The target is a DUF4265 domain-containing protein from Serratia.

Target sequence: MNGSNKFINVATEGAAIKQSPFWIMLAREGETTDGRYISAELLIGLAKSYSPGLYCALVRKSHFHLLPMHSIGEIISAKTEICDDAVCLYVLIQPNDKWFSALVELELEAVPVFPALEFMESMAIIGAPYITGMALTTEPVVKDLEPLNKYMVKA

Starting nanobody, numbered sequentially along the chain: EVQVVESGGGLVQPGGSLRLSCAASGFTGNSADMFVAWYRQAPGNQHERVAIIDDRGRTGYRDSVKGRFTISRDNAKNTGYLQMNSLKSEDTAVYYCATYVYEISTGKPVTAYWGQGTQVTVSS

Predicted starting complex, target first:
């Protein structure tokens, strides 16, 4: 099933298939729901080290969609913000032409979809933690993330 | 080597005020790439962060101190401050300053540097 006719009609109506970039929170300092801990040092480092010219992190539907043709967007910038009493990692997402249909397809499975950070603890070229990607998940381990469905609206 | 020294602690009555200072030195990086945080530890308790300020001046506070404590920084002096007002007995603790330093030229992991602490005692 390729989604509802209503959603498909909305996706094909405009020249604005490619959405404008938007910021989202990708991680928050603190204990995850599976008992791990995300440190301020890690998030600050990930934001400071990220350079898409060095290695462009891709947005994918799952951790197992590793090829560039599977991407639905890319991370074009990263920063930290202070959220109440926590350091939070934000990324600027540039959706590609597959973004809308991918999210409509997942939303038709009746669950909210959230970002999931992918990173290497020590990327050999730079010797530091580095954002390598973002996947979509229905079971986020990072607290206080926003569901991605609000970013399905065409510009 | 980065050195962090806290000062400004002391004995104060409930409802009083103190201003803590956190002087950082011995780094070659840009202080604009530093975050400053204040932690405290009372006997028998774990460390808890009470305030943080980022390299752009944005701040965050623990709920128990929000509205009473104000964190600030002076980049020219590489110094952070914690203004503590309306102090309560539960604020009694050793206060530690932490600086999070990113070395731009190397890209090495962010490192937190800690001072030895300054005692704050709030008692009638």
């Amino acid at each position: 099933m390729n989604g509802s006719n209503k959603f498909i009609n909305v996706a094909t109506e405009g020249a604005a298939i490619k959405q404008s970039p938007f910021w989202i929170m990708l991680a928050r300092e603190g204990e995850t729901t599976d008992g791990r801990y995300i440190s301020a040092e890690l998030l600050i480092g990930l934001a400071k080290s990220y350079s898409p010219g060095l290695y462009c992190a891709l947005v994918r539907k799952s951790h197992f969609h590793l090829l560039p043709m599977h991407s639905i967007g890319e991370i074009i910038s990263a920063k930290t913000e202070i959220c109440d009493d926590a350091v939070c990692l934000y990324v600027l997402i540039q959706p590609n032409d597959k973004w809308f249909s991918a999210l409509v397809e997942l939303e038709l499975e009746a669950v909210p979809v959230f970002p999931a950070l992918e990173f290497m603890e020590s990327m050999a070229i730079i010797g530091a933690p580095y954002i390598t990607g973002m996947a979509l998940t229905t079971e986020p381990v990072v607290k206080d993330l926003e569901p991605l469905n609000k970013y399905m609206v065409k510009a | 080597e980065v050195q962090v020294v806290e000062s400004g602690g002391g004995l104060v009555q409930p409802g009083g005020s103190l201003r803590l200072s956190c002087a950082a030195s011995g780094f070659t990086g840009n202080s604009a790439d530093m975050f400053v945080a204040w932690y405290r530890q009372a006997p028998g308790n774990q460390h808890e962060r009470v305030a943080i300020i980022d390299d752009r001046g944005r701040t965050g506070y623990r709920d128990s101190v929000k509205g009473r404590f104000t964190i600030s920084r002076d980049n020219a002096k590489n110094t952070g401050y914690l203004q503590m007002n309306s102090l309560k007995s539960e604020d009694t603790a050793v206060y530690y300053c932490a600086t999070y330093v990113y070395e731009i030229s190397t890209g090495k992991p962010v490192t937190a540097y800690w001072g030895q602490g300054t005692q704050v005692t709030v008692s009638s």

All structures and binding effects described here are computed predictions, and none has been measured.

Step 1 is S31F in the binder's CDR1, and predicted affinity is higher. Neither serine nor phenylalanine keeps steady contact with the target. Elsewhere, binder D33 gains a backbone hydrogen bond to target K48, while binder V110 loses its packing against target E41. The effect may be indirect, as these contacts offer no clear explanation. The S31F variant becomes the running best.

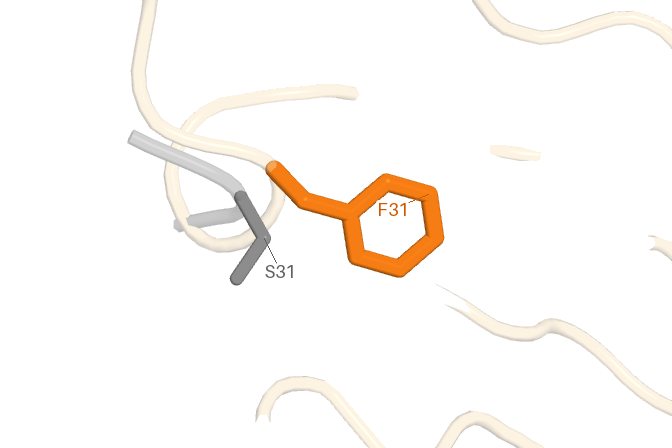
S31F, with the old side chain gray and the new one orange; target residues, blue in close-ups, are too distant to appear here. These views use one predicted model apiece and draw its polar contacts as dashes; the description keeps to bonds found in a majority of the models.

Step 2, I104L in CDR3, is computed to be unfavorable. Neither isomer touches the target consistently, and although binder V110 regains its contact with target E41, that does not explain the decline. I104 stays.

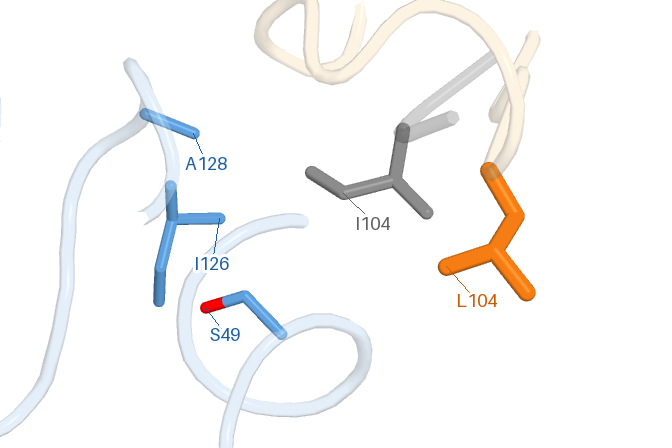
I104L with target S49, I126 and A128.

Step 3 makes D55N in CDR2 and is predicted to be severely damaging. The aspartate only grazes target K48 in the running best, but forms a salt bridge with it in the starting design. With asparagine, the binder cannot be placed reliably. Since the amide is similar in size but neutral, the negative charge probably matters. D55 is kept.

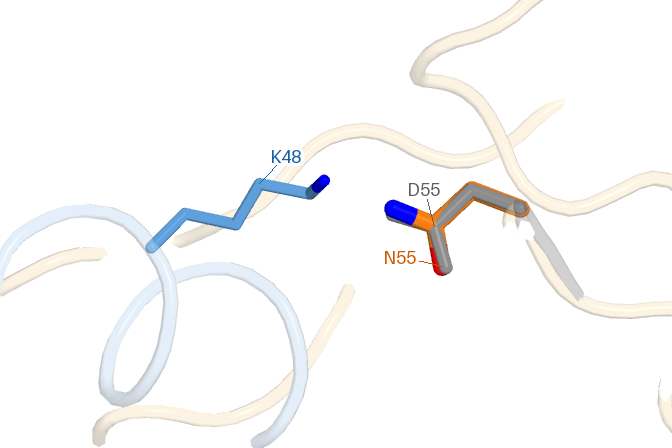
D55N overlaid on the earlier pose, beside target K48.

In step 4, P109E in CDR3, predicted affinity is much lower. The proline rests against P129 in a target loop, whereas the glutamate variant has no dependable binding geometry. A long, charged side chain may be hard to accommodate against this largely nonpolar loop. The edit is dropped.

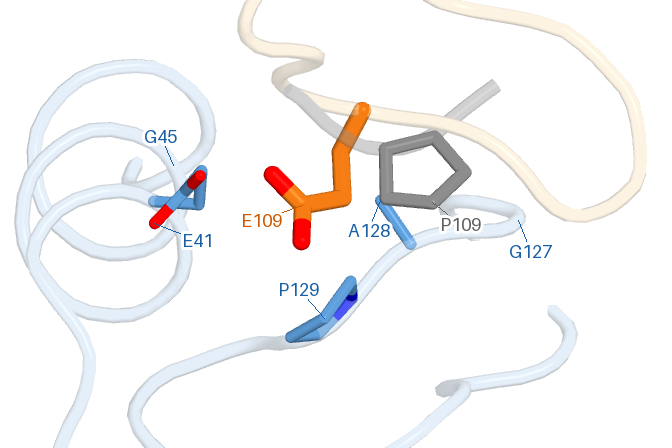
P109E with target E41, G45, G127, A128 and P129.

Step 5, F35V in CDR1, is predicted to destabilize the complex greatly. The phenylalanine lies against target I44, in a helix, and target T80, in a strand. The valine variant's placement is uncertain. Valine is still hydrophobic but may be too short to span these residues, and F35 remains.

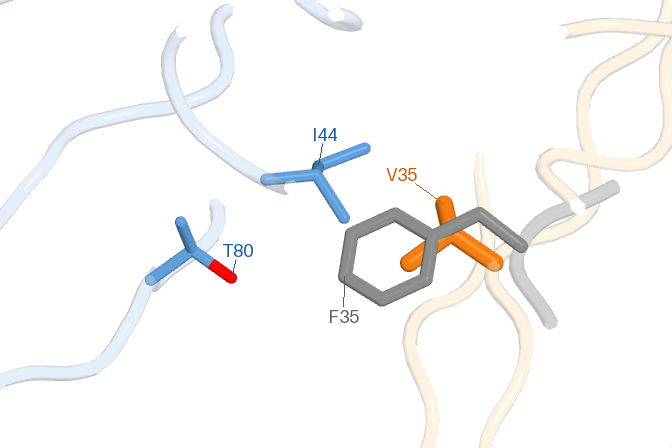
F35V with target I44 and T80.

Step 6 combines Y100W/A112L in CDR3, and the variant is predicted to bind far worse. Binder Y100 covers the helical target residues A40, E41 and I44, and binder A112 also meets E41. No trustworthy arrangement emerges after the edits. Two larger side chains could crowd the same stretch of helix, though neither can be blamed alone. Both are discarded.

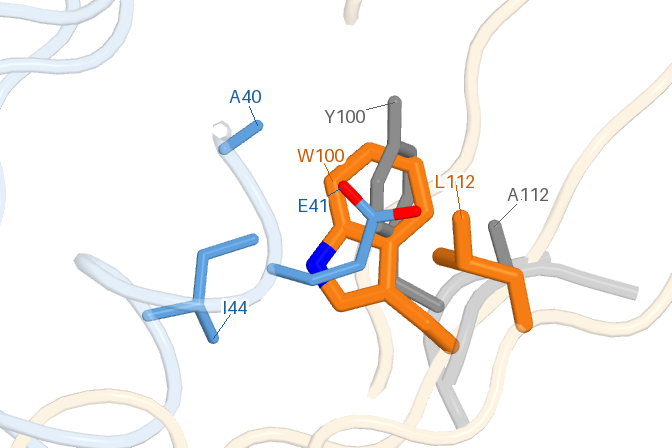
Y100W/A112L overlaid on the earlier pose, with target A40, E41 and I44.

Step 7 is F35H, computed to be strongly unfavorable. Phenylalanine's packing against target I44 and T80 gives way to a poorly defined complex. Histidine retains an aromatic ring but is smaller and more polar, suggesting that a ring alone is insufficient. The running best is unchanged.

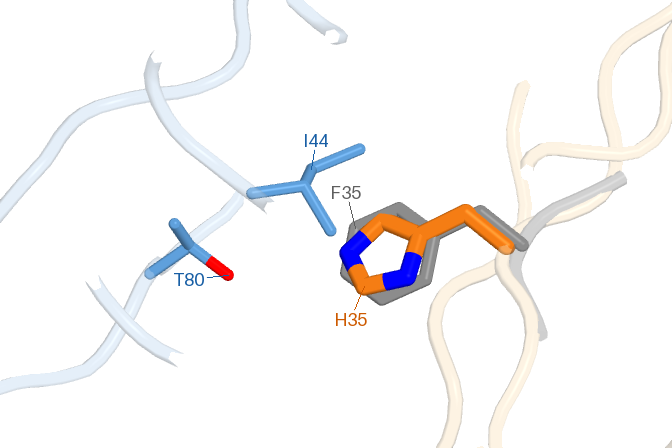
F35H beside target I44 and T80.

With Y102F in CDR3, step 8 lowers predicted affinity. Both rings lie against target K48, so the contacts do not show what is lost. The only chemical difference is the hydroxyl, which may suit the polar surroundings of a lysine. Tyrosine is retained.

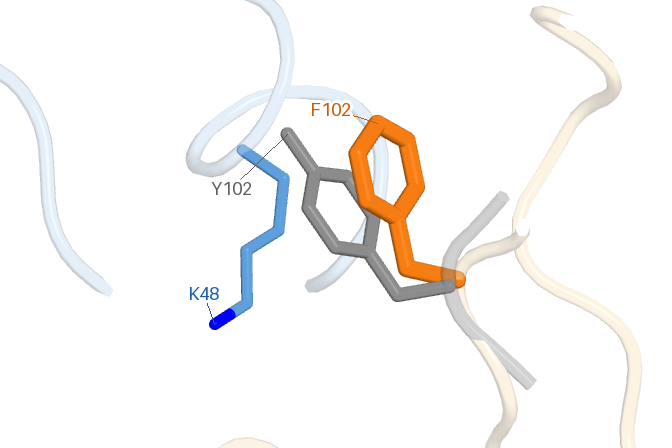
Y102F beside target K48.

Step 9, F35N, is predicted to be very damaging. A small polar amide replaces the ring that meets target I44 and T80, and no reliable binding mode is found. Taken with valine and histidine, this suggests that the position needs both bulk and hydrophobicity. F35 stays.

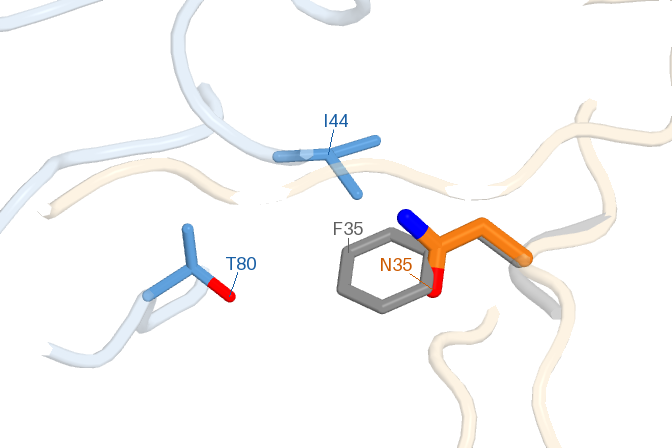
F35N overlaid on the earlier pose, with target I44 and T80.

Step 10 introduces D54V in CDR2, and predicted affinity is far lower. The aspartate sits against I82 in a target strand, while the valine variant cannot be positioned with confidence. A hydrophobic neighbor does not always call for a hydrophobic replacement: aspartate may support the CDR2 turn in a way that branched valine cannot. The edit is not kept.

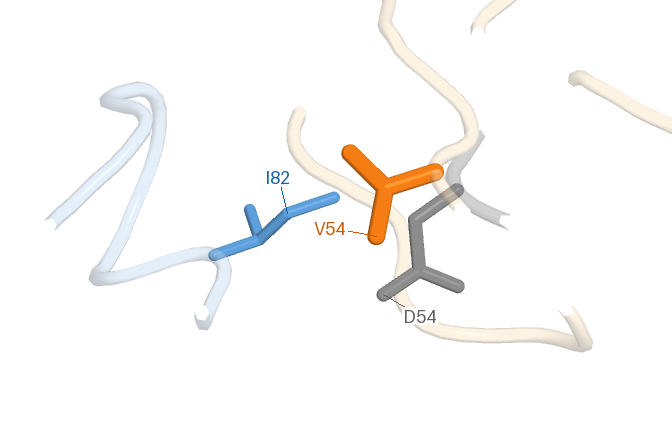
D54V overlaid on the earlier pose, beside target I82.

Step 11, D33E/R56L in CDR1 and CDR2, is predicted to destabilize the complex. Either acid at binder position 33 makes a backbone hydrogen bond to target K48. Binder R56 lightly brushes target K79, T80 and E81, whereas leucine holds no lasting contact. Binder V110 regains packing against target E41. The cost could come from the longer acid or from leucine near a charged surface, and neither edit is carried forward.

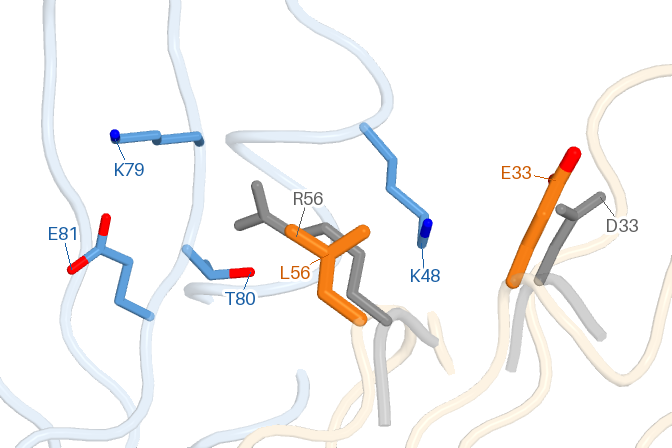
D33E/R56L with target K48, K79, T80 and E81.

Step 12, P109G, is predicted to be advantageous. Proline's packing against target P129 becomes a glancing contact of glycine with target A128 and P129. Binder Y102 now reaches target S49 and binder V110 meets target E41, while binder Y100 loses target A40. Given the result with glutamate, removing proline is not enough in itself. Glycine's small size and flexibility may let CDR3 settle differently along the helix. The running best is now S31F/P109G.

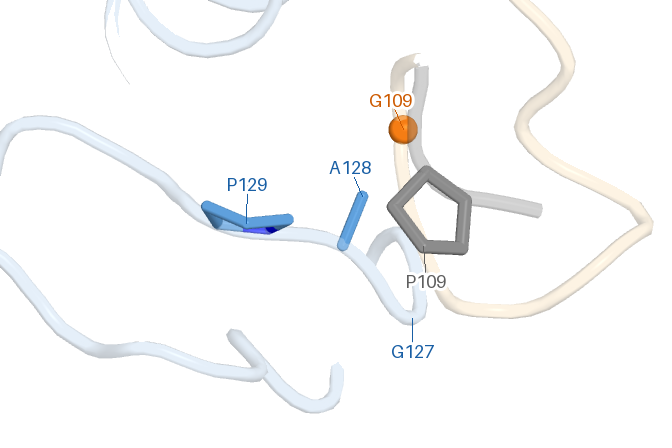
P109G with target G127, A128 and P129.

Step 13 pairs R56N/A112T in CDR2 and CDR3, and the variant is predicted to bind better. In the running best, binder R56 forms a salt bridge with target E81 and a hydrogen bond to the backbone of target T80, but lies near the like charge of target K79. Asparagine keeps none of these contacts. Binder T112 hydrogen-bonds to target E41, which alanine merely leaned against, and binder V110 loses contact with target G45. The new bond, relief of repulsion, or both may account for the gain, since the edits are not tested separately. Both join the running best.

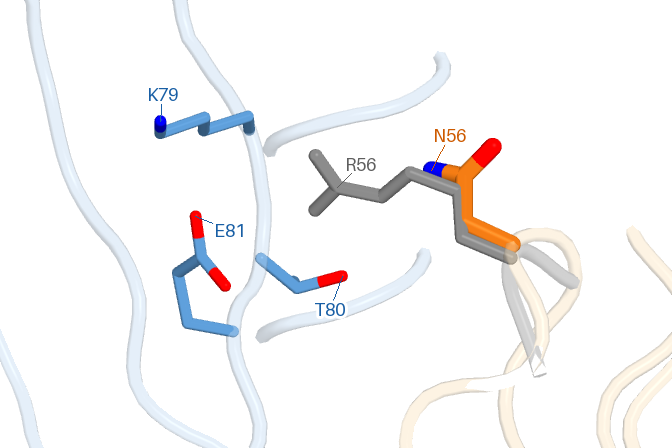
R56N with target K79, T80 and E81.

Step 14, Y102H/V110L in CDR3, is computed to be unfavorable. Tyrosine covers target G45, K48 and S49, while histidine packs only against K48 and hydrogen-bonds to S49. Leucine adds target G45 to valine's contacts with target E41 and I44. Elsewhere, binder F35 gains target T80, binder D54 hydrogen-bonds to the backbone of target I82, and binder Y61 gains a backbone hydrogen bond to target D85. However, the bond from binder T112 to target E41 disappears. That loss or the smaller ring may outweigh the additions. The pair is set aside.

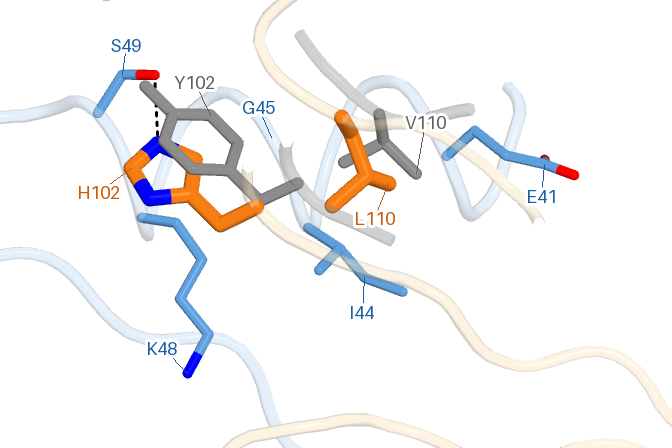
Y102H/V110L with target E41, I44, G45, K48 and S49.

In step 15, G60V in CDR2 is predicted to be highly damaging. Glycine makes only faint contact with target I82 and D84, and valine leaves the binder's placement unresolved. There may be no room for a branched side chain, or the backbone may need glycine's freedom. G60 is retained.

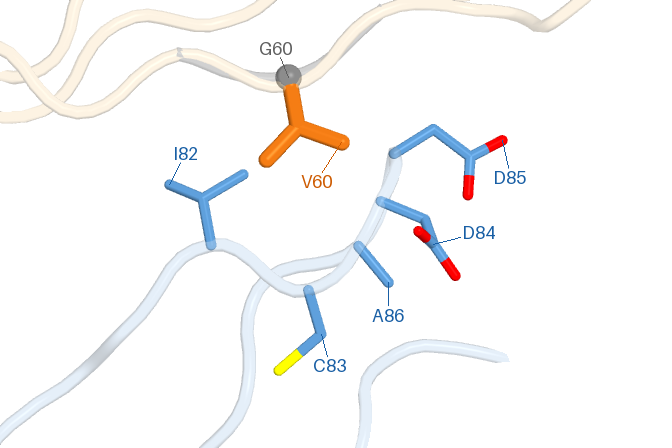
G60V overlaid on the earlier pose, with target I82 through A86.

Step 16 applies I104L to the current running best, and predicted affinity is essentially unchanged. Isoleucine now rests against target I126, whereas leucine skims target S49, I126, G127 and A128. Several light contacts may substitute for a firmer one. The same edit is computed to be unfavorable in step 2, so its effect appears to depend on the surrounding sequence. I104 stays.

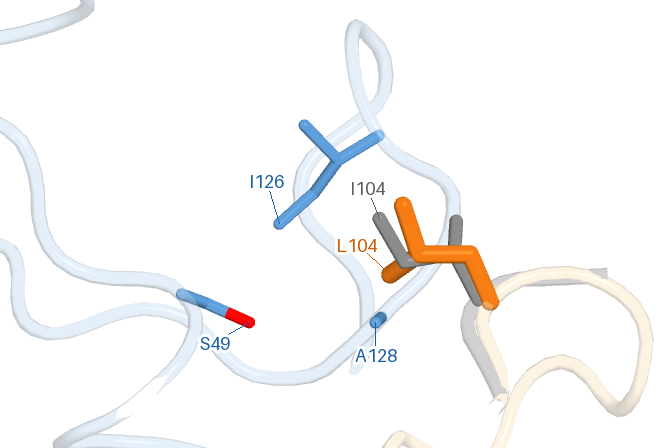
I104L beside target S49, I126 and A128.

The overall best design is S31F/R56N/P109G/A112T. It is predicted to bind far better than the start, and its interface is modelled with confidence.

Final sequence: EVQVVESGGGLVQPGGSLRLSCAASGFTGNFADMFVAWYRQAPGNQHERVAIIDDNGRTGYRDSVKGRFTISRDNAKNTGYLQMNSLKSEDTAVYYCATYVYEISTGKGVTTYWGQGTQVTVSS

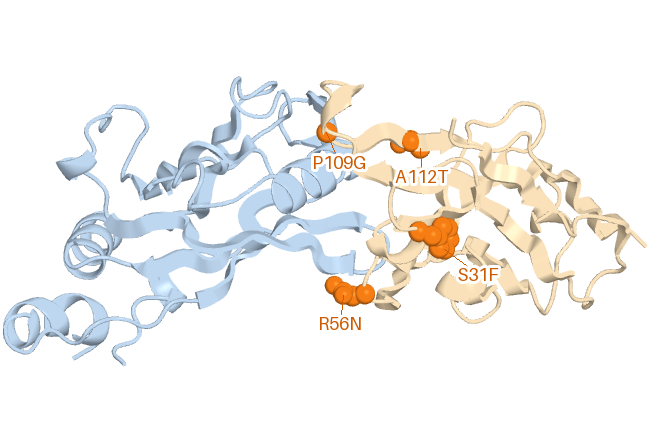
The final complex, with the target pale blue, the binder pale orange and the side chains that differ from the start as orange spheres.

The predictions favor a binder that covers the target helix from E41 to S49 and the target strand around E81 and I82. Against the helix, they favor bulky, hydrophobic binder F35 on target I44, binder Y100 and V110 on target E41 and I44, and a tyrosine at binder 102 across target G45, K48 and S49. Binder D55 supplies a negative charge for target K48, and binder T112 offers a hydroxyl to target E41, although its predicted benefit is seen only together with R56N.

Along the strand, the modelled interface uses binder I52 and D54 against target I82 and positively charged binder R58 against target E81. Binder framework residue R49 pairs with target E29 and bonds to the backbone of target D85. Of these, binder R49, I52 and R58 are untested by edits. Near the target loop from I126 to P129, the predictions favor glycine at binder 109 and, in the final background, tolerate isoleucine or leucine at binder 104. They also favor phenylalanine at binder 31, without a steady contact to explain it.

On the binder, the predictions argue against smaller or polar residues at 35, neutralizing 55, valine at 54 or 60, glutamate at 109, removing the hydroxyl at 102, and enlarging 100 and 112 together.